A binder for the UPF0260 protein F4219_05560, from a Gammaproteobacteria bacterium, faces a chemically mixed site. A strand offers backbone hydrogen bonds, cysteine-rich segments lie beside it, and a helical stretch mixes acidic and hydrophobic side chains. The problem is to cover the nonpolar surface while leaving the polar groups with suitable partners.

Target sequence: MDNDTQSAKPFWVTKKLNEMNEKEWESLCDGCAQCCQLKFKVEDNPKYVMTPVVCKLLDLESCRCTAYEERHKLVPDCVEISPQNIDSLYWLPDTCAYRLLAEGRELYDWHPLIAGNSDKMRKLGISVANRSLSERDIHPDDLATQVVKWVENSSD

Starting minibinder, 64 residues: NEDDEDDDELAAAVESVLSKIMKKKIHGSPGESPERMVRRTVRAIRRRGRLREMLRRFLSILNQ

Here is the predicted structure of the unmutated complex.
Amino acid sequence: MDNDTQSAKPFWVTKKLNEMNEKEWESLCDGCAQCCQLKFKVEDNPKYVMTPVVCKLLDLESCRCTAYEERHKLVPDCVEISPQNIDSLYWLPDTCAYRLLAEGRELYDWHPLIAGNSDKMRKLGISVANRSLSERDIHPDDLATQVVKWVENSSD
Amino acid sequence: NEDDEDDDELAAAVESVLSKIMKKKIHGSPGESPERMVRRTVRAIRRRGRLREMLRRFLSILNQ
Repeated sequence: MDNDTQSAKPFWVTKKLNEMNEKEWESLCDGCAQCCQLKFKVEDNPKYVMTPVVCKLLDLESCRCTAYEERHKLVPDCVEISPQNIDSLYWLPDTCAYRLLAEGRELYDWHPLIAGNSDKMRKLGISVANRSLSERDIHPDDLATQVVKWVENSSD
Repeated sequence: NEDDEDDDELAAAVESVLSKIMKKKIHGSPGESPERMVRRTVRAIRRRGRLREMLRRFLSILNQ
């Protein structure tokens, strides 16, 4: 029996991103699925346009990819977040654990690793679960008009 | 006719502005380029007679 099993600090406090194993790395994802939203880089502008349309592979109830292991084959544009590319992924949400840790910040108290589940995250509206449309439920000719609808709904 | 030319100019303007908004797809469906999406969107807008309305709205996005 190892005396250190209960006293260790969380791995995300003690390890650099490149020191995490696969299980640790994957557990950092809060499951918000914002990275699966269709989004566009605006020309000559640091800003981007986010739409309510999500990848066809995303299950809207679980907010999990239904083909995670083969996602790059089925959706070539799908990005894999890594310690090597995290600093270039400016479009990641401000709440993303990978971004927070890369910036030397702490995880939010609603994070599933801290809260023990995703209920608080979902209640706070971080997840796309209640505000998204699957790409597979939209006729291909109508996909681009969802950009127009997003603009009309986001006027503050 | 002059009305057709005005629509052609409006469609080109809408295409130009929308192309800037949708310059590069960060995430999306496989196989379709932003350029094709823009062209399909402009055609749909034109068919529905909404070129002027959508031009104003797309310009608002760019000016945010």

The binder lays a short strand along the target's strand and adds contacts from three helices and its loops. All structures and binding effects described here are computed, not measured. Each round mutates the working design, the best binder so far, and is judged against it.

## Round 1: S29R

Ser29, in the loop after the binder's strand, hydrogen-bonds to target Glu135 through both backbone and side chain. With arginine there, predicted binding is reduced. Arg29 only grazes target Glu135 and Pro140, so its charge apparently cannot replace serine's short-range bonds.

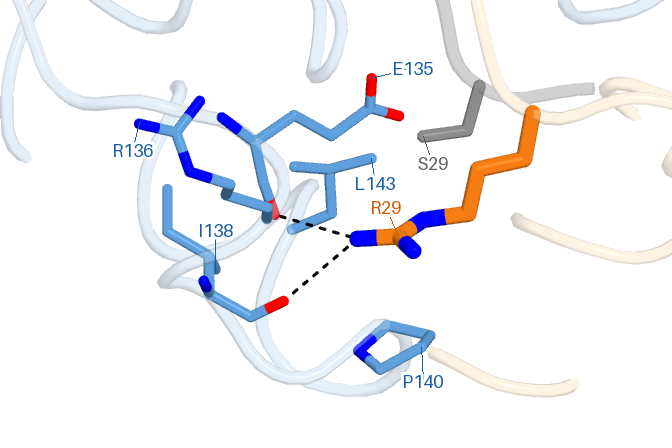
S29R near target Glu135 and Pro140, with the old side chain gray, the new one orange and target residues blue. These views use one predicted model apiece and draw its polar contacts as dashes; a bond that most other predictions lack is treated as absent in the text.

## Round 2: R48L and M54S

Arg48 in helix 2 has no stable target partner, and Met54 in helix 3 brushes target Val148. The pair comes out far behind in the prediction. No reliable pose emerges, so contacts cannot explain the loss or assign it to either mutation.

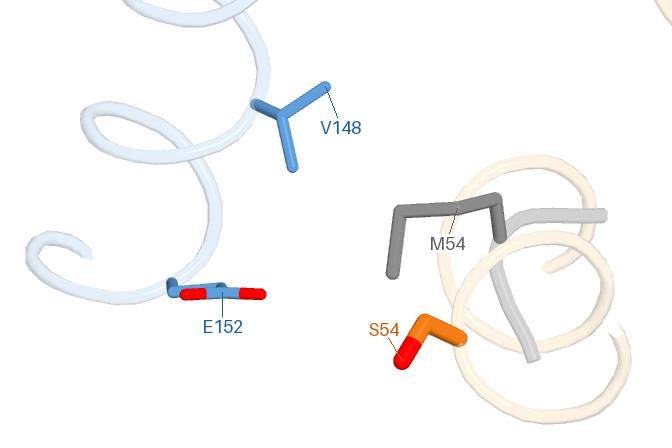
M54S, laid onto the earlier pose, near target Val148 and Glu152.

## Round 3: S29K

Lysine now replaces the loop serine that bonds to target Glu135. Predicted binding is reduced. Lys29 loses those bonds and makes only glancing contact with target Asp77; like arginine, it seems to offer little in return.

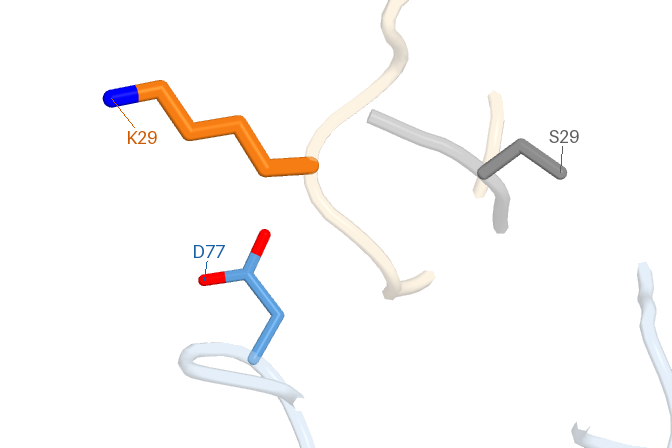
S29K near target Asp77, with the old binder laid onto the new pose.

## Round 4: K25G

Lys25, on the binder's strand, lies against target Leu38 and Phe40 and forms a salt bridge with Asp77. The glycine variant falls behind in the prediction. Gly25 merely skims target Lys39 and Phe40. Lysine probably serves twice here, packing with its hydrocarbon stem and pairing with its charged tip.

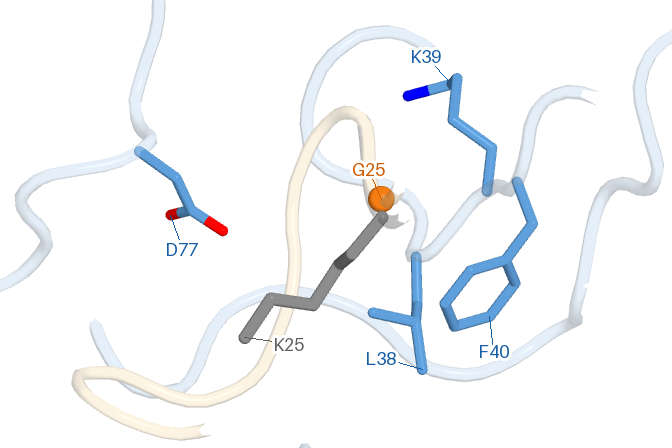
K25G among target Leu38, Lys39, Phe40 and Asp77.

## Round 5: M37I

Met37 in helix 2 rests on target Phe40 and Leu143. Isoleucine leaves predicted binding essentially unchanged, and methionine stays. Ile37 retains only the Phe40 contact, suggesting that the one with Leu143 is dispensable.

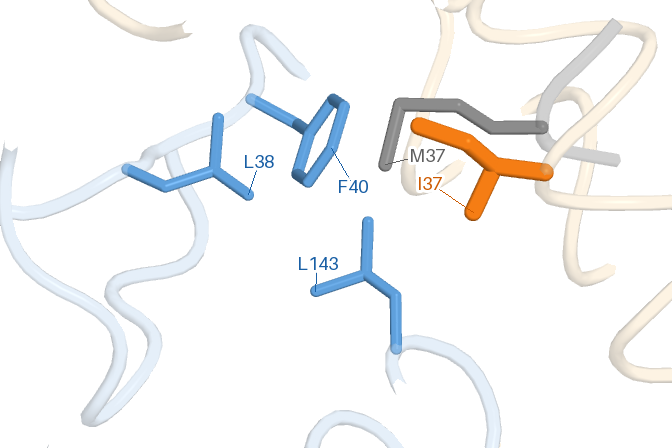
M37I beside target Phe40 and Leu143.

## Round 6: S29Y

Tyrosine takes the place of Ser29, the hydrogen-bond partner of target Glu135. The variant comes out about level in the prediction and is not adopted. Tyr29 spreads over target Cys55, Lys56, Val75 and Glu135. This packing plausibly offsets the lost bonds, a compensation that arginine and lysine lack.

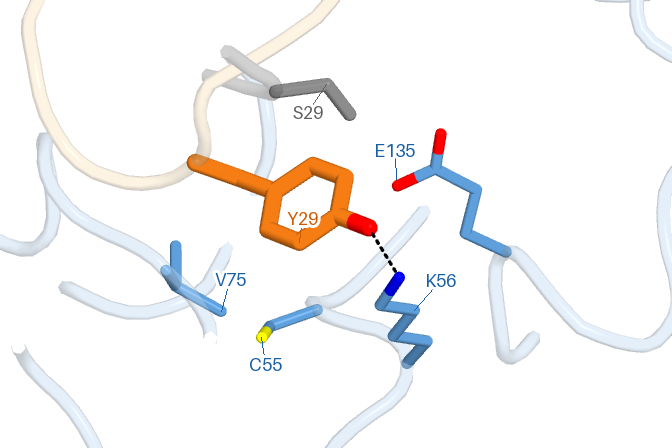
S29Y near target Cys55, Lys56, Val75 and Glu135, with the old binder overlaid.

## Round 7: P30S

Pro30, in the same loop, lightly touches target Leu74 and Pro76. Predicted binding is improved, and P30S enters the working design. Ser30 bonds to target Glu135 through backbone and side chain, while binder Ser29 gains packing against target Lys56 and a hydrogen bond to its backbone. Serine has an amide hydrogen and a hydroxyl that proline lacks, and both probably suit the carboxylate.

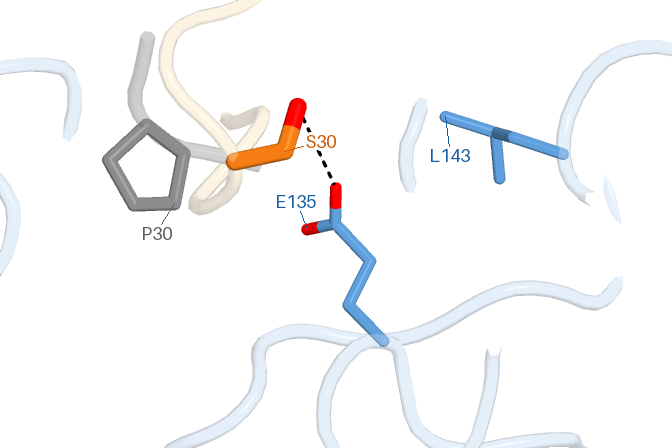
P30S near target Glu135 and Leu143, with the old binder overlaid.

## Round 8: R43A

Arg43 in helix 2 makes no lasting target contact. Predicted binding is about the same with alanine, so arginine remains. Ala43 is equally unengaged, and a new contact between binder Ile61 and target Val148 brings no evident benefit.

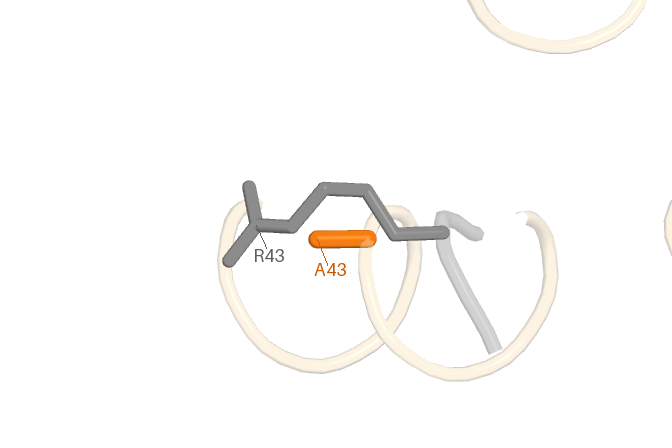
R43A, with no target residue close enough to draw.

## Round 9: I21G and R57S

Ile21 in helix 1 sits against target Val49, while Arg57 in helix 3 just reaches target Val151 and Glu152. Together the mutations greatly reduce predicted binding, and the complex cannot be modelled with confidence. Losing a hydrophobic anchor is a plausible cause, but this round cannot separate the two effects.

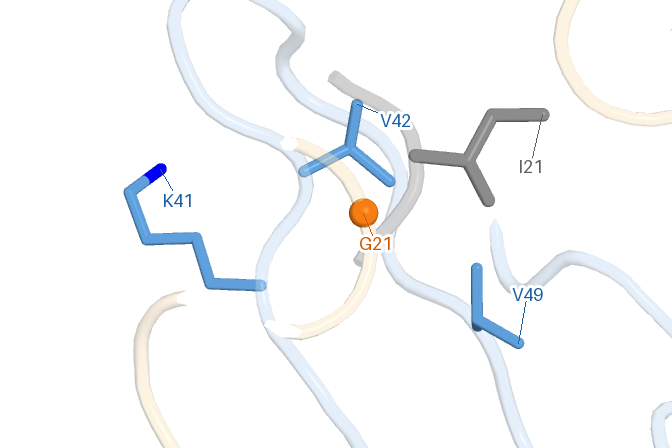
I21G near target Lys41, Val42 and Val49.

## Round 10: R57E

This mutation reverses the charge of Arg57, at the fringe of target Val151 and Glu152. Predicted binding is effectively unchanged, and arginine is kept. Glu57 meets target Val148; elsewhere, binder Ala44 reaches target Asp141, and binder Ile61 reaches target Val147 and Val148. Such tolerance points toward I21G as the likelier problem in round 9.

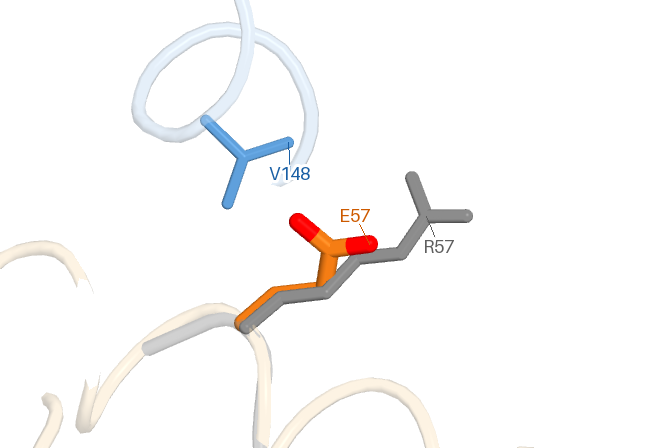
R57E beside target Val148, with the old binder overlaid.

## Round 11: S30P and V42A

Ser30 bonds to target Glu135, whereas Val42 in helix 2 has no persistent target contact. The variant comes out far behind in the prediction. Neither new residue engages the target. Binder Lys25 also loses target Leu38 and Asp77, and binder Ser29 loses target Cys55, although helix 2 gains contacts with target Pro140 and Asp141. Undoing round 7 probably explains part of the drop, and V42A may add to it by loosening the binder's fold.

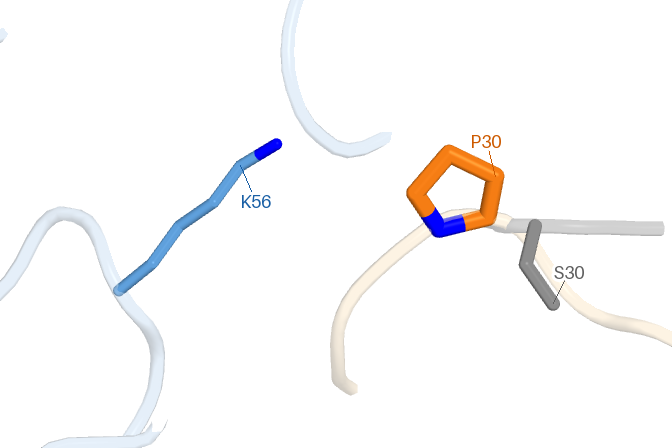
S30P near target Lys56, with the old binder overlaid.

## Round 12: E32R and R50I

Loop residue Glu32 grazes target Pro140, and Arg50 in helix 3 brushes target Val148 and Glu152. The prediction shows little difference, and neither mutation is kept. Arg32 stays marginal beside Pro140, Ile50 has no steady partner, and binder Ala44 picks up target Asp141. Both mutated positions appear peripheral.

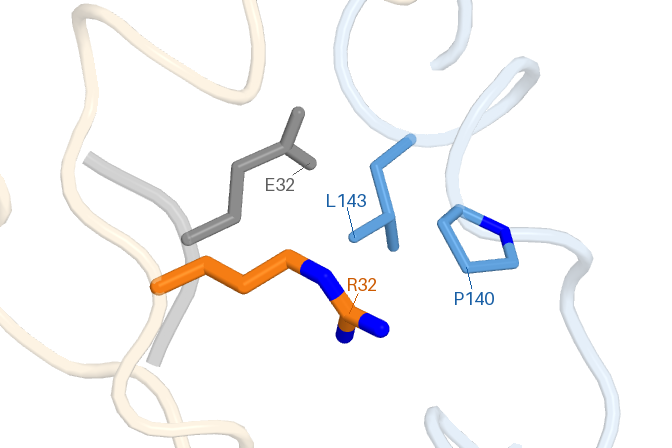
E32R near target Pro140 and Leu143.

## Round 13: I26V

Ile26, on the binder's strand, pairs its backbone with target Lys39 and packs against Lys39, Lys41 and Trp91. Valine leaves predicted binding about unchanged and is not carried forward. Val26 preserves these contacts and adds target Phe40, so a smaller branched residue apparently suffices. Binder Met22, Arg40 and Ala44 also gain contacts, while Lys23 loses its salt bridge to target Glu43.

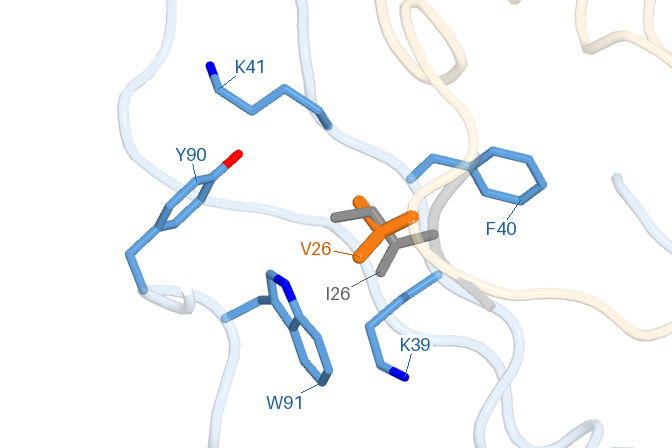
I26V among target Lys39, Phe40, Lys41 and Trp91.

## Round 14: I26W

The same isoleucine, lodged against target Lys39, Lys41 and Trp91, becomes tryptophan. Predicted binding is reduced. Trp26 keeps those partners and the backbone bond, and even adds target Tyr48 and Tyr90, so the contacts do not explain the loss. Its bulk may strain the strand pairing.

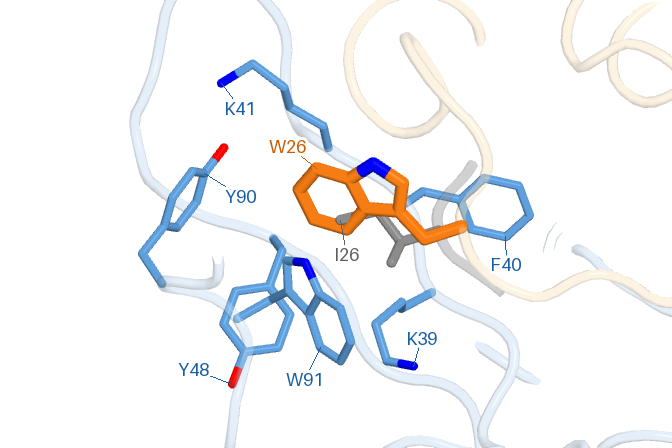
I26W among target Lys39, Lys41, Tyr48, Tyr90 and Trp91.

## Round 15: I45L

Ile45 in helix 2 has no consistent contact with the target. Leucine comes out ahead in the prediction and joins the working design. Leu45 settles against target Thr145. Binder Met22 now meets target Ala144, binder Ala44 meets target Asp141, and binder Arg40 bonds to the backbone of target Pro140. Moving the branch one carbon outward may let the helix seat more closely.

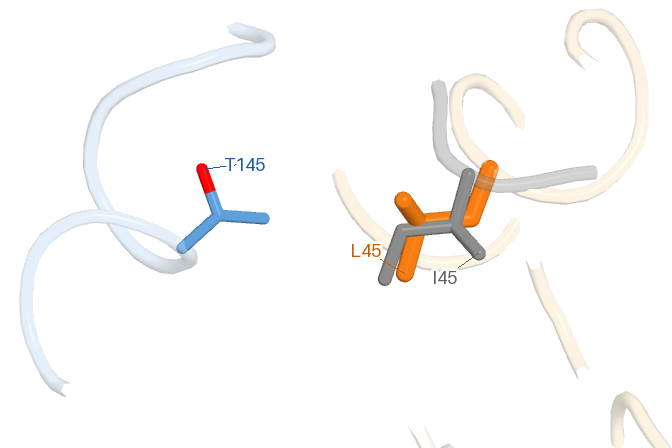
I45L beside target Thr145, with the old binder overlaid.

## Round 16: I21F

Ile21 now touches both Val49 and Val147 of the target. With phenylalanine, predicted binding is sharply reduced. Phe21 holds only Val49, and binder Leu45 and Phe58 lose target Thr145 and Val147, respectively. The salt bridge from binder Lys23 to target Glu43 also disappears. The ring seems too large for this space and may displace neighboring parts of the interface.

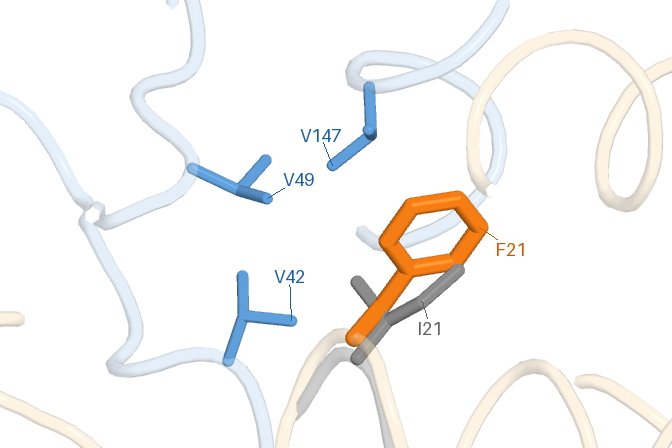
I21F near target Val42, Val49 and Val147.

## Round 17: H27F and R48E

His27, on the binder's strand, contacts target Cys36 and Cys78 and bonds to the backbones of Cys36 and Lys39. Binder Arg48 now forms a salt bridge with target Asp142. Predicted binding is improved, and both mutations are kept.

Phe27 retains the Lys39 backbone pairing and nestles among target Cys36, Gln37, Cys55, Val75, Asp77 and Cys78. Glu48, however, places a negative charge near Asp142. Broader aromatic packing may outweigh that repulsion and the lost bond to Cys36, but neither mutation is tested alone.

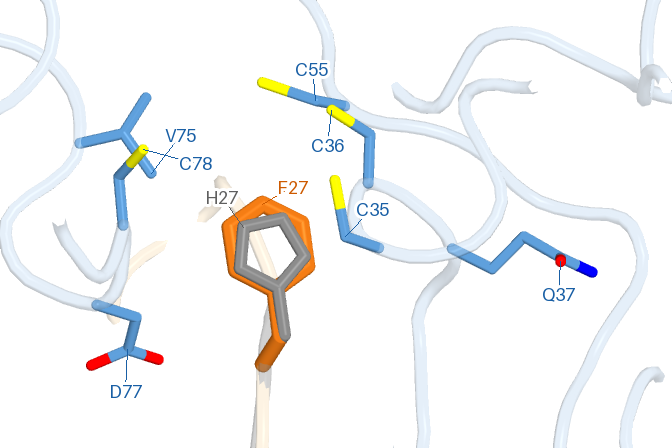
H27F among target Cys36, Gln37, Cys55, Val75, Asp77 and Cys78.

## Round 18: L18Y and M22V

Leu18 in helix 1 skims target Ala144, while loop residue Met22 covers target Phe40 and Ala144. The pair comes out behind in the prediction. Tyr18 presses on Ala144, and Val22 keeps only Phe40. Helix 3 gains contacts with target Ala144 and Thr145, but binder Ile21 loses both target valines and binder Arg40 stops packing against target Asp141. That exchange is probably unfavorable, whichever mutation drives it.

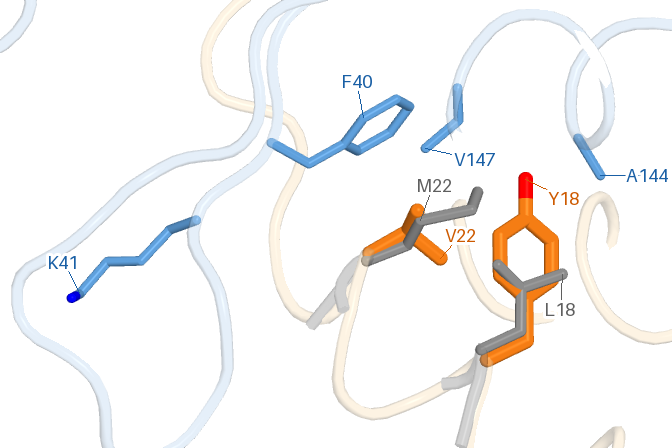
L18Y and M22V near target Phe40, Ala144 and Val147.

## Round 19: R40H and F58Y

Arg40 in helix 2 lies against target Pro140 and Asp141, bonding to the proline's backbone and forming a salt bridge with the aspartate. Phe58 in helix 3 covers target Thr145, Val147 and Val148. Predicted binding is reduced. His40 scarcely reaches Asp141, and Tyr58 retains only Val148. Binder Pro34 gains target Phe40, but binder Ile21 and Ile61 lose target Val147, and binder Met54 loses target Thr145. Histidine's shorter reach, tyrosine's added hydroxyl or both could be responsible.

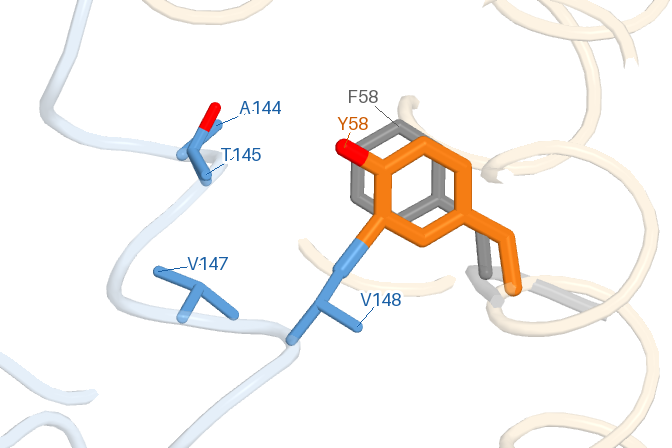
F58Y near target Thr145, Val147 and Val148.

## What the predictions favor

The best design is that of round 17. It carries H27F, P30S, I45L and R48E and comes out far ahead of the start in the prediction, with a confidently modelled interface.

Final sequence: NEDDEDDDELAAAVESVLSKIMKKKIFGSSGESPERMVRRTVRALRREGRLREMLRRFLSILNQ

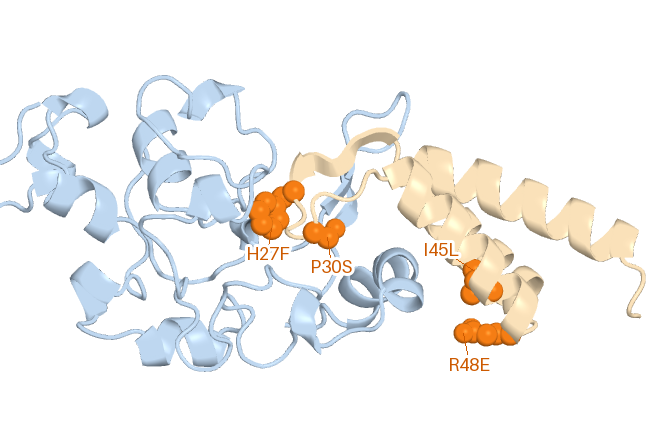
The final complex, with the target pale blue, the binder pale orange and side chains that differ from the start as orange spheres.

The predictions favor a binder backbone paired with target Lys39, Lys41 and Glu43. Along it, they favor isoleucine at position 21 between target Val49 and Val147, lysine at 25 spanning target Phe40 and Asp77, and a compact branched residue at 26. Phenylalanine at 27 fits the cysteine-rich patch, although its predicted benefit is seen only alongside R48E. In the following loop, serines at 29 and 30 supply hydrogen bonds to target Glu135.

Against the target's helical stretch, the favored binder offers Arg40 to target Asp141 and Leu45 to target Thr145. Its hydrophobic Met22, Met54, Phe58 and Ile61 cover target Ala144, Val147 and Val148. The changes to avoid are bulky aromatics at 21 or 26, glycine at 25, long cationic side chains at 29 and proline at 30.